Q: The target is an ankyrin repeat-containing protein from Bdellovibrionota: MSAGDWKDLFRAVQENNLPMVKYHVDAAVDLDYQHPEILTTPLVEAIKQGHDEIAIYLINSGASLTVRSELEGLLPLEAAKKWQRQGLKLLILENGGGKKGSSLSRWLDRLLPF

The starting antibody Fv, numbered sequentially along each chain, is: VH: EVQLVESGGGLVQPGKSLKLSCEASGFTIIFHEMHWVRQAPGRGLESVAYISPLRGETKYADAVKGRFTVSRDNAKNLLFLQMNILKSEDTAMYYCARLHRKRMYWGQGTMVTVSS VL: DIQMTQSPSSLPASLGDRVTINCQASQDISINLNWYQQKPGKAPKLLIYYANKLKDGVPSRFSGSGSGRDSSFTISSLESEDIGSYYCQQIKEVLLTFGPGTKLEIK

Modelled complex:
Amino acid sequence: MSAGDWKDLFRAVQENNLPMVKYHVDAAVDLDYQHPEILTTPLVEAIKQGHDEIAIYLINSGASLTVRSELEGLLPLEAAKKWQRQGLKLLILENGGGKKGSSLSRWLDRLLPF
Amino acid sequence: EVQLVESGGGLVQPGKSLKLSCEASGFTIIFHEMHWVRQAPGRGLESVAYISPLRGETKYADAVKGRFTVSRDNAKNLLFLQMNILKSEDTAMYYCARLHRKRMYWGQGTMVTVSS
Amino acid sequence: DIQMTQSPSSLPASLGDRVTINCQASQDISINLNWYQQKPGKAPKLLIYYANKLKDGVPSRFSGSGSGRDSSFTISSLESEDIGSYYCQQIKEVLLTFGPGTKLEIK
């Protein structure tokens, strides 16, 4: 098993294997990559699977809060809401994870003057 | 705004105890790895204690193991360092710190002096 | 624990010099390394994180490089405000240990 292999990282996320996730993240794997055969990020997958410790670790290690999963069609905040992960929702919000939606909301406000 | 404010330092005699506090604002302490780091006068930086996100697993430097305890009050967003059986070599500025997205965020520190 | 060493321990330099400080880890830390500047009486200030990423607001004359066990920190042209102590720190695993420091002085 090679450190920094993205598919091995993704498998470790699915298996709720935090030590192996740390092993691959320590090798500076791209946390925001979406492999063409998988079409989602490790972070959105961790949220979907309810693996809160892994999701927290990924967020705290620099995983993007603004990359939308192609498979799920969801930002990390939206995934946390959909799968009812209240702690992750709070963590994502304190890291500005709703800002892309806020920017869009402000843009829409200019198009709809009231 | 993220802030860390340490308190509870002071002058104590060897063998006595002292409890340091760190008030965190701008983030929720339970979701973050938190650290105590110290610096003796004229010396380098030394990590002292660690507490993990969520489960609160702890780790200590060998020099303080068995004497120091890190803990937190998640409802009040506070981090603590209980320091027992203090020695003169524990004299240092003590910093509360958070590692987040590969960056260490520091408080301004609280000074502990252990002297007869 | 991962032990960190730094060289040199003291570095006299002239204004305008290119300054390099080296850091070694006792095991492979990949790019999990930060660099700090500390002025007398002040808390450490983060300059470089993740081996080579410049923190916002830090002048571009500061840079970092390296991976694995060996890393370096460079000031391309020393300015008088750069006097102070410099520390590397591994951020791979707890406890997050520091190098012993390098004291940078003007000749």

A: All structures and effects here come from comparing computed models of the interface, not from measurements.

Q: What does heavy-chain F27N+R101H do?

A: Predicted affinity decreases. Arg101 in CDR-H3 hydrogen-bonds to the target's backbone at Ile59, Gly62 and Ala63, and of these the shorter histidine reaches only Ile59. Position 27 grazes target Glu94 either way, so the lost bonds are the likelier cause. The starting design remains the reference.

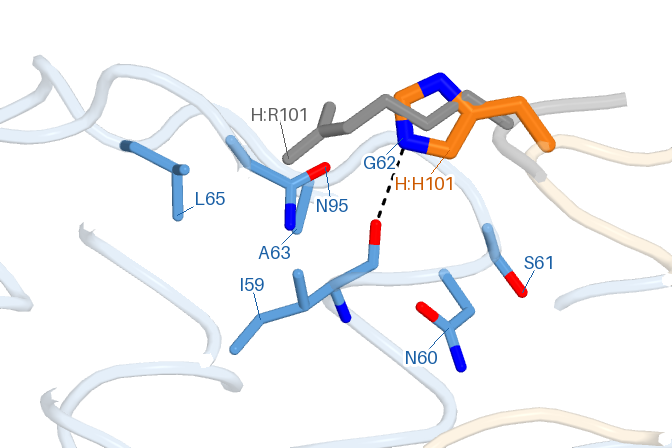
Heavy-chain R101H near target Ile59, Gly62 and Ala63, with the old side chain gray, the new one orange and the target blue. Here and below, any dashes link polar atoms that lie close in one sampled model; the description keeps to bonds found in a majority of the models.

Q: And heavy-chain E33D+R55K with light-chain V94E?

A: Predicted binding is much stronger, and this variant becomes the reference. Light-chain Val94 in CDR-L3 has no stable contact, whereas glutamate forms a salt bridge with target Lys22. Heavy-chain Lys55 preserves arginine's salt bridge to target Glu53, and Asp33 just brushes target Asn60. The new charge pair is a plausible explanation, but no swap is isolated.

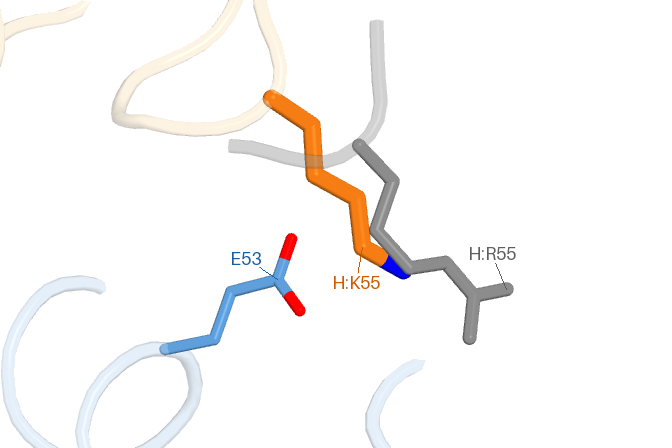
Heavy-chain R55K beside target Glu53.

Q: What about heavy-chain R101H with light-chain N32Q?

A: The modelled interaction gets much weaker. Histidine again loses the bonds to target Gly62 and Ala63, and its heavy-chain neighbours His100 and Lys102 release target Asn60 and Ser61. In CDR-L1, the longer Gln32 still contacts target Asp26 but gives up asparagine's bond to its backbone.

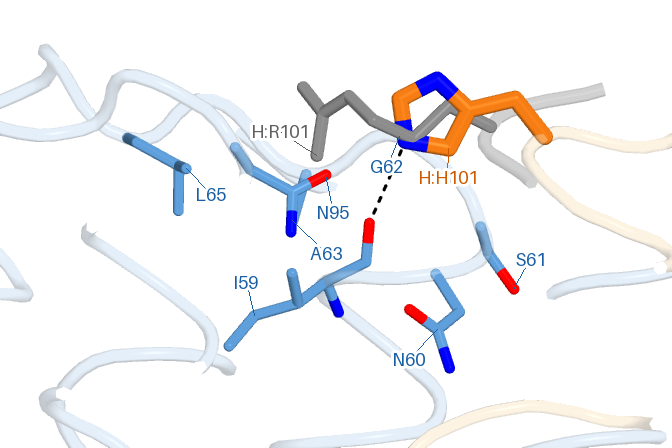
Heavy-chain R101H near target Ile59 through Ala63.

Q: How does heavy-chain T28S+K55I fare?

A: Predicted affinity is lower. Thr28 in CDR-H1 makes two hydrogen bonds to target Glu94, and serine keeps only the backbone one. In CDR-H2, uncharged Ile55 rests against target Glu53 but cannot replace lysine's salt bridge. Either loss could matter.

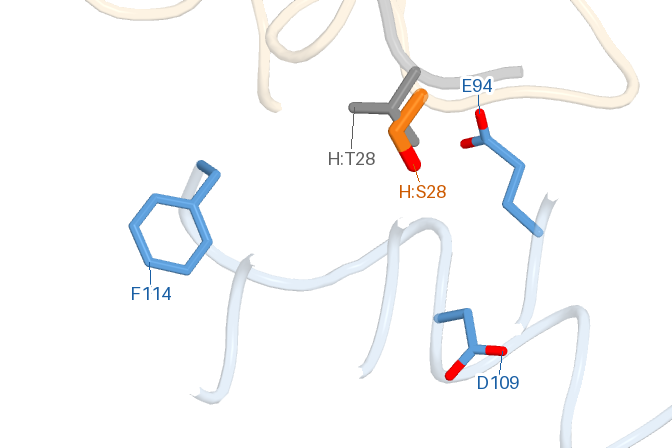
Heavy-chain T28S near target Glu94.

Q: And heavy-chain F27H with light-chain Y50Q?

A: The pair is predicted to be deleterious. In this reference, Phe27 lies against target Glu94, which histidine only skims. Glutamine loses Tyr50's faint contact with target Ala28. Both large aromatic rings may help fill the interface's edges.

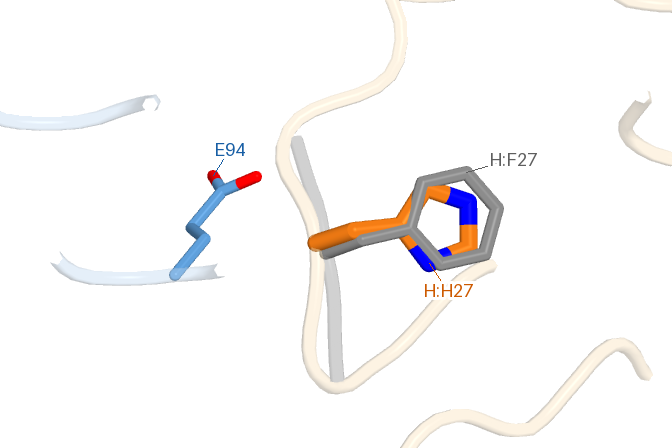
Heavy-chain F27H beside target Glu94.

Q: What happens with heavy-chain L54R+K102I and light-chain N32R?

A: Predicted binding is far weaker, and the complex cannot be modelled with confidence. The swaps replace Leu54 against target Glu53 and Ile56, Lys102 against target Ser61, and Asn32 at the backbone of target Asp26. Without reliable new contacts, the cause stays open.

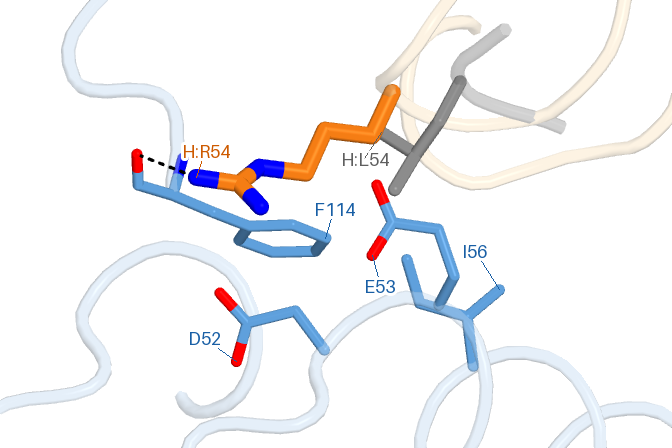
Heavy-chain L54R with target Asp52, Glu53 and Ile56.

Q: What about heavy-chain F27I+R101K with light-chain E94Y?

A: Predicted affinity decreases sharply. Lys101 retains the positive charge but none of arginine's bonds to the backbone of target Ile59, Gly62 and Ala63, suggesting that the branched guanidinium group matters more than charge. Tyrosine also forfeits the salt bridge to target Lys22, and Ile27 hardly reaches target Glu94.

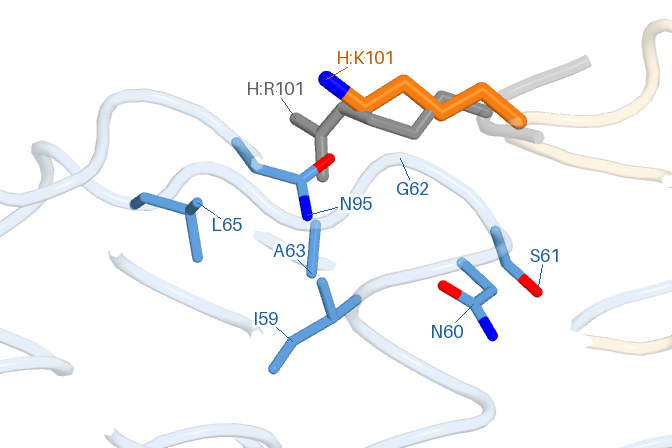
Heavy-chain R101K near target Ile59, Gly62 and Ala63.

Q: And heavy-chain R101H alone?

A: Predicted binding is weaker. The bonds to target Gly62 and Ala63 disappear, as does heavy-chain His100's bond to target Asn60. This isolates a cost for histidine, which probably lacks the reach and hydrogen-bond donors to serve several backbone carbonyls at once.

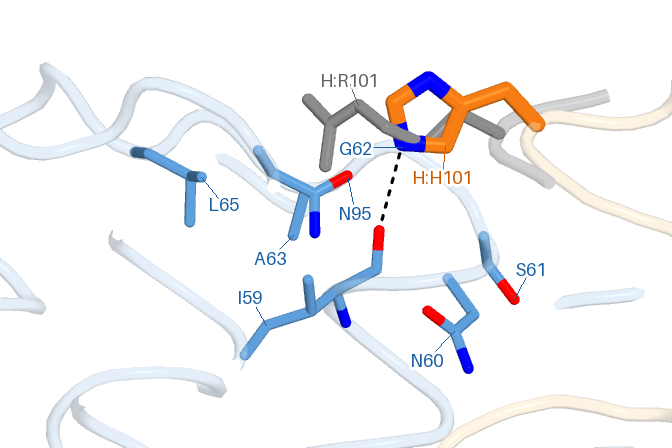
Heavy-chain R101H alongside target Asn60, Gly62 and Ala63.

Q: What does heavy-chain I30V+H32F do?

A: The modelled interaction gets considerably weaker. In CDR-H1, the smaller Val30 loses isoleucine's contact with target Phe114. Phe32 settles against target Leu91 but has no polar group to replace histidine's bond to target Glu94. The two effects cannot be separated.

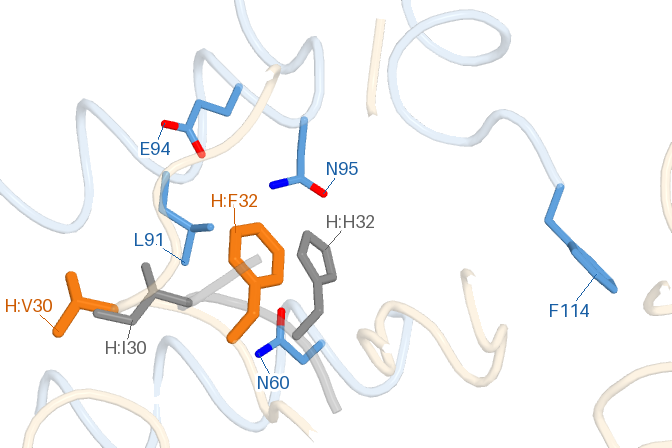
Heavy-chain I30V+H32F near target Leu91, Glu94 and Phe114.

Q: And light-chain Y50K?

A: Predicted affinity is lower. Lysine in CDR-L2 loses tyrosine's slight contact with target Ala28. Heavy-chain Lys102 gains a salt bridge to target Asp26, but heavy-chain His100 and Arg101 lose bonds to target Asn60, Gly62 and Ala63. Tyr50 may therefore help indirectly, by positioning CDR-H3.

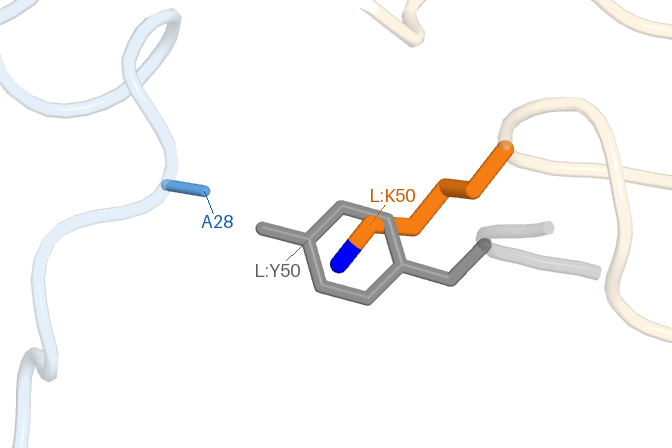
Light-chain Y50K near target Ala28.

Q: How about heavy-chain H100F+R103K?

A: Predicted affinity increases, making this the reference. Phe100 packs against target Asn60 and Asn95, where histidine made hydrogen bonds. Position 103 has no lasting target contact before or after. Heavy-chain His32 and Arg101 also lose bonds to target Glu94 and Gly62, respectively. Aromatic packing may outweigh these losses, since polar bonds must compete with water, but Phe100 is not tested alone.

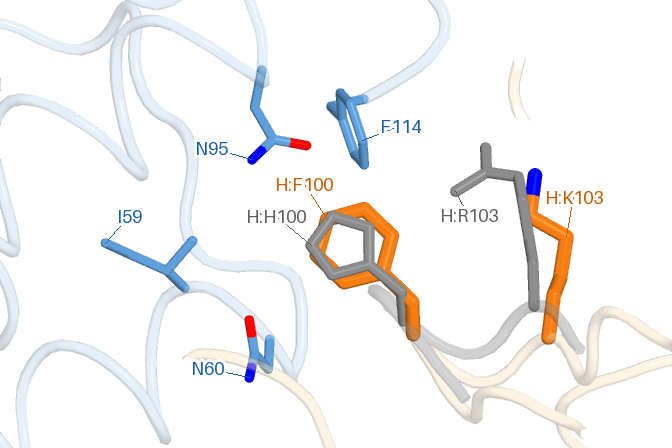
Heavy-chain H100F+R103K with target Asn60 and Asn95.

Q: What about heavy-chain H32W with light-chain N32R?

A: The combination is predicted to be strongly deleterious. Trp32 presses against target Asn60, Leu91 and Asn95, much more than histidine does, and Arg32 trades a bond to target Asp26's backbone for a salt bridge. However, the binder shifts: heavy-chain Phe31 loses target Ile56 and Asn60, and Phe100 loses Asn60. The bulkier residues seem to gain contacts at their neighbours' expense.

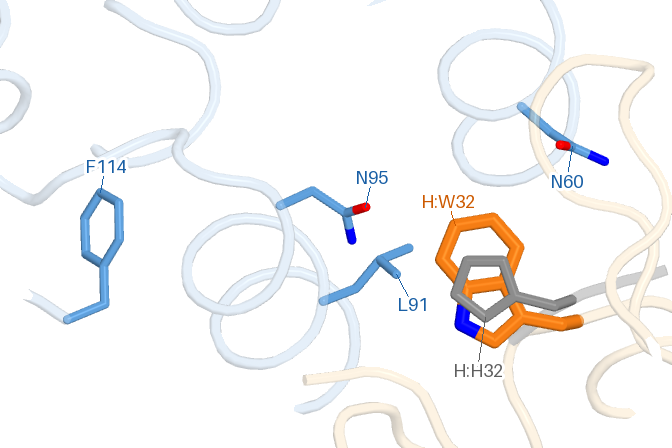
Heavy-chain H32W near target Asn60, Leu91 and Asn95.

Q: And heavy-chain H32Y?

A: It is predicted to be neutral, so the reference stays. Where histidine only grazes target Asn60 and Leu91, tyrosine packs against Leu91 and hydrogen-bonds to Glu94 and Asn95. The binder moves, though, and heavy-chain Phe31 again loses target Ile56 and Asn60. Gains and losses apparently cancel.

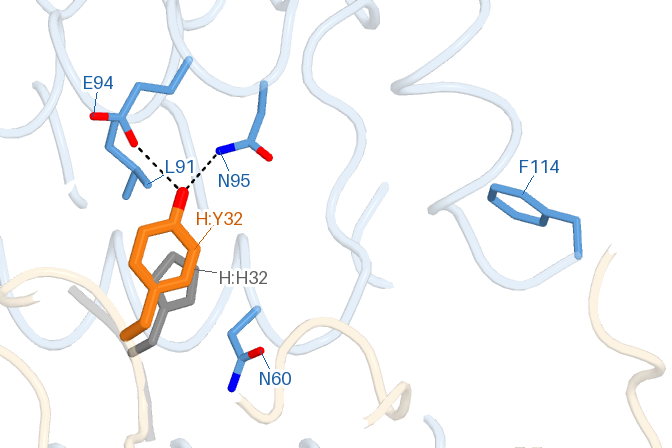
Heavy-chain H32Y near target Leu91, Glu94 and Asn95.

Q: What does light-chain N32Y do?

A: Predicted binding is weaker. Tyrosine contacts target Asp26 but loses asparagine's bond to its backbone. The binder is displaced, breaking the backbone bonds from heavy-chain Phe31 and Arg101 to target Asn60. As the glutamine and arginine variants also suggest, this site seems to suit a short side chain.

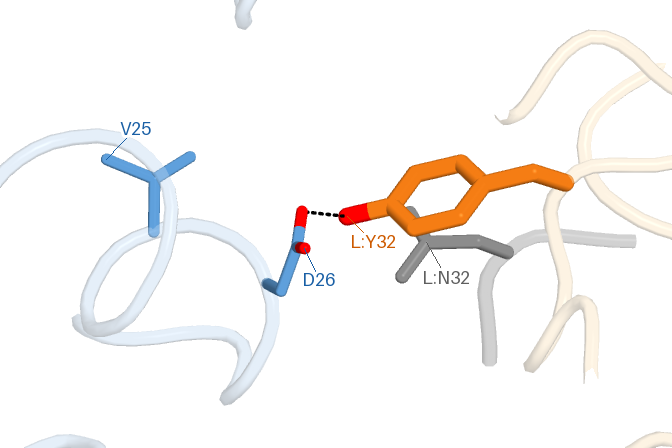
Light-chain N32Y beside target Val25 and Asp26.

Q: And light-chain L96V?

A: Predicted affinity is essentially unchanged, and the swap is not kept. Neither side chain at this CDR-L3 position makes a steady target contact, which probably explains the tolerance.

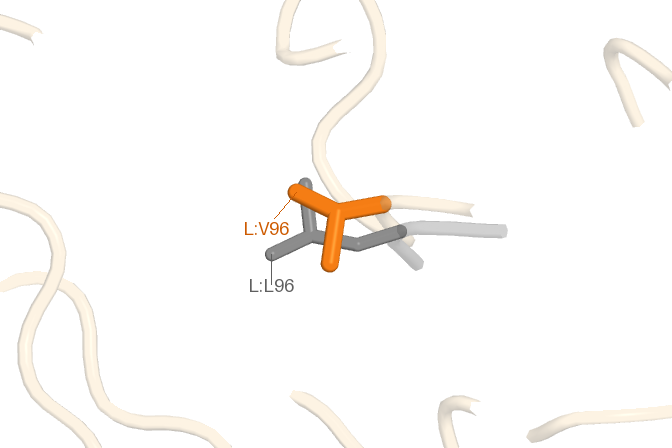
Light-chain L96V, with no target residue close enough to draw.

Q: What about light-chain S30W?

A: The modelled interaction gets stronger, and this variant becomes the reference. Ser30 in CDR-L1 scarcely reaches target Asp26 and Ala27, while tryptophan covers both and Ala3. The small alanines likely leave room for its broad ring, at the price only of heavy-chain Phe31's contact with target Leu90.

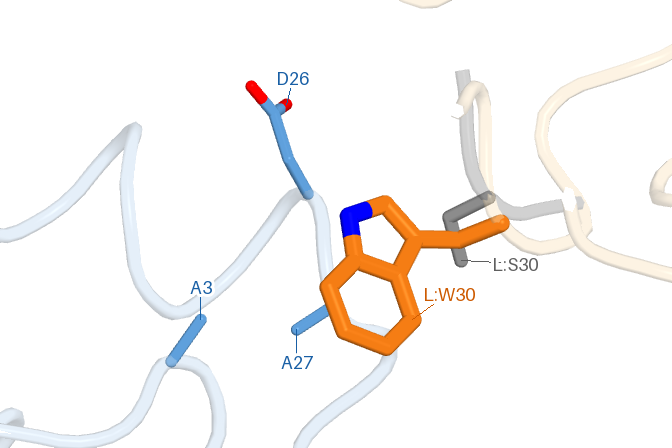
Light-chain S30W with target Ala3, Asp26 and Ala27.

Q: And heavy-chain R101H with light-chain I31L?

A: Predicted affinity is much lower. Histidine loses the bond to target Ala63, and the differently branched Leu31 loses isoleucine's contact with target Ala28. Light-chain Trp30 and Asn32 also release target Ala3 and the Asp26 backbone, so both CDR-H3 and CDR-L1 appear loosened.

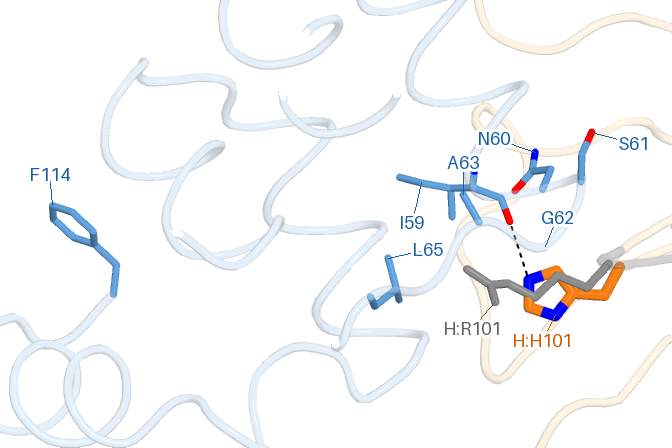
Heavy-chain R101H near target Ile59, Gly62 and Ala63.

Q: Which design is best overall?

A: The one carrying heavy-chain E33D+R55K+H100F+R103K and light-chain S30W+V94E. Its interface is confidently modelled, and its predicted binding is much stronger than the starting design's.

Its sequence is: VH: EVQLVESGGGLVQPGKSLKLSCEASGFTIIFHDMHWVRQAPGRGLESVAYISPLKGETKYADAVKGRFTVSRDNAKNLLFLQMNILKSEDTAMYYCARLFRKKMYWGQGTMVTVSS VL: DIQMTQSPSSLPASLGDRVTINCQASQDIWINLNWYQQKPGKAPKLLIYYANKLKDGVPSRFSGSGSGRDSSFTISSLESEDIGSYYCQQIKEELLTFGPGTKLEIK

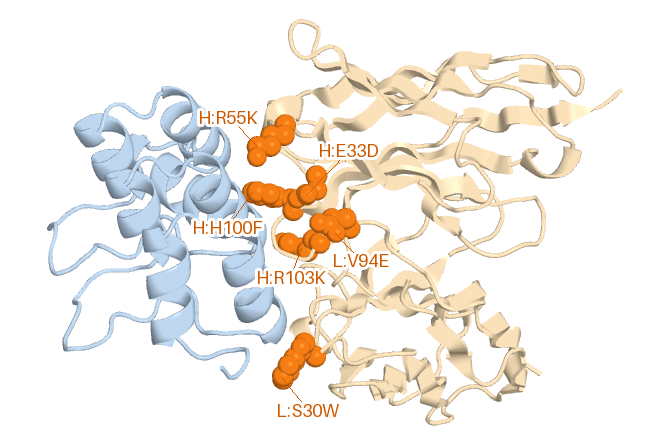
The final complex, with the target pale blue, the binder pale orange and side chains that differ from the start as orange spheres.

Q: What does this target want from a binder?

A: On the heavy chain, the predictions favor arginine at 101 to bond with the target backbone at Ile59 and Ala63, and probably phenylalanine at 100 against Asn60 and Asn95. The best design also keeps Thr28 bonded to target Glu94, hydrophobic Phe31, Pro53 and Leu54 around target Ile56, and a positive residue at 55 facing target Glu53.

On the light chain, they favor tryptophan at 30 over the target's alanines, compact Asn32 at the backbone of target Asp26, and Tyr50. Evidence from combined swaps also supports Ile31 against target Ala28 and glutamate at 94 opposite target Lys22.

They argue against replacing heavy-chain Arg101, breaking either salt bridge or enlarging light-chain Asn32, while a larger ring at heavy-chain 32 brings no predicted gain. Added bulk appears to help where it covers free surface without displacing existing contacts.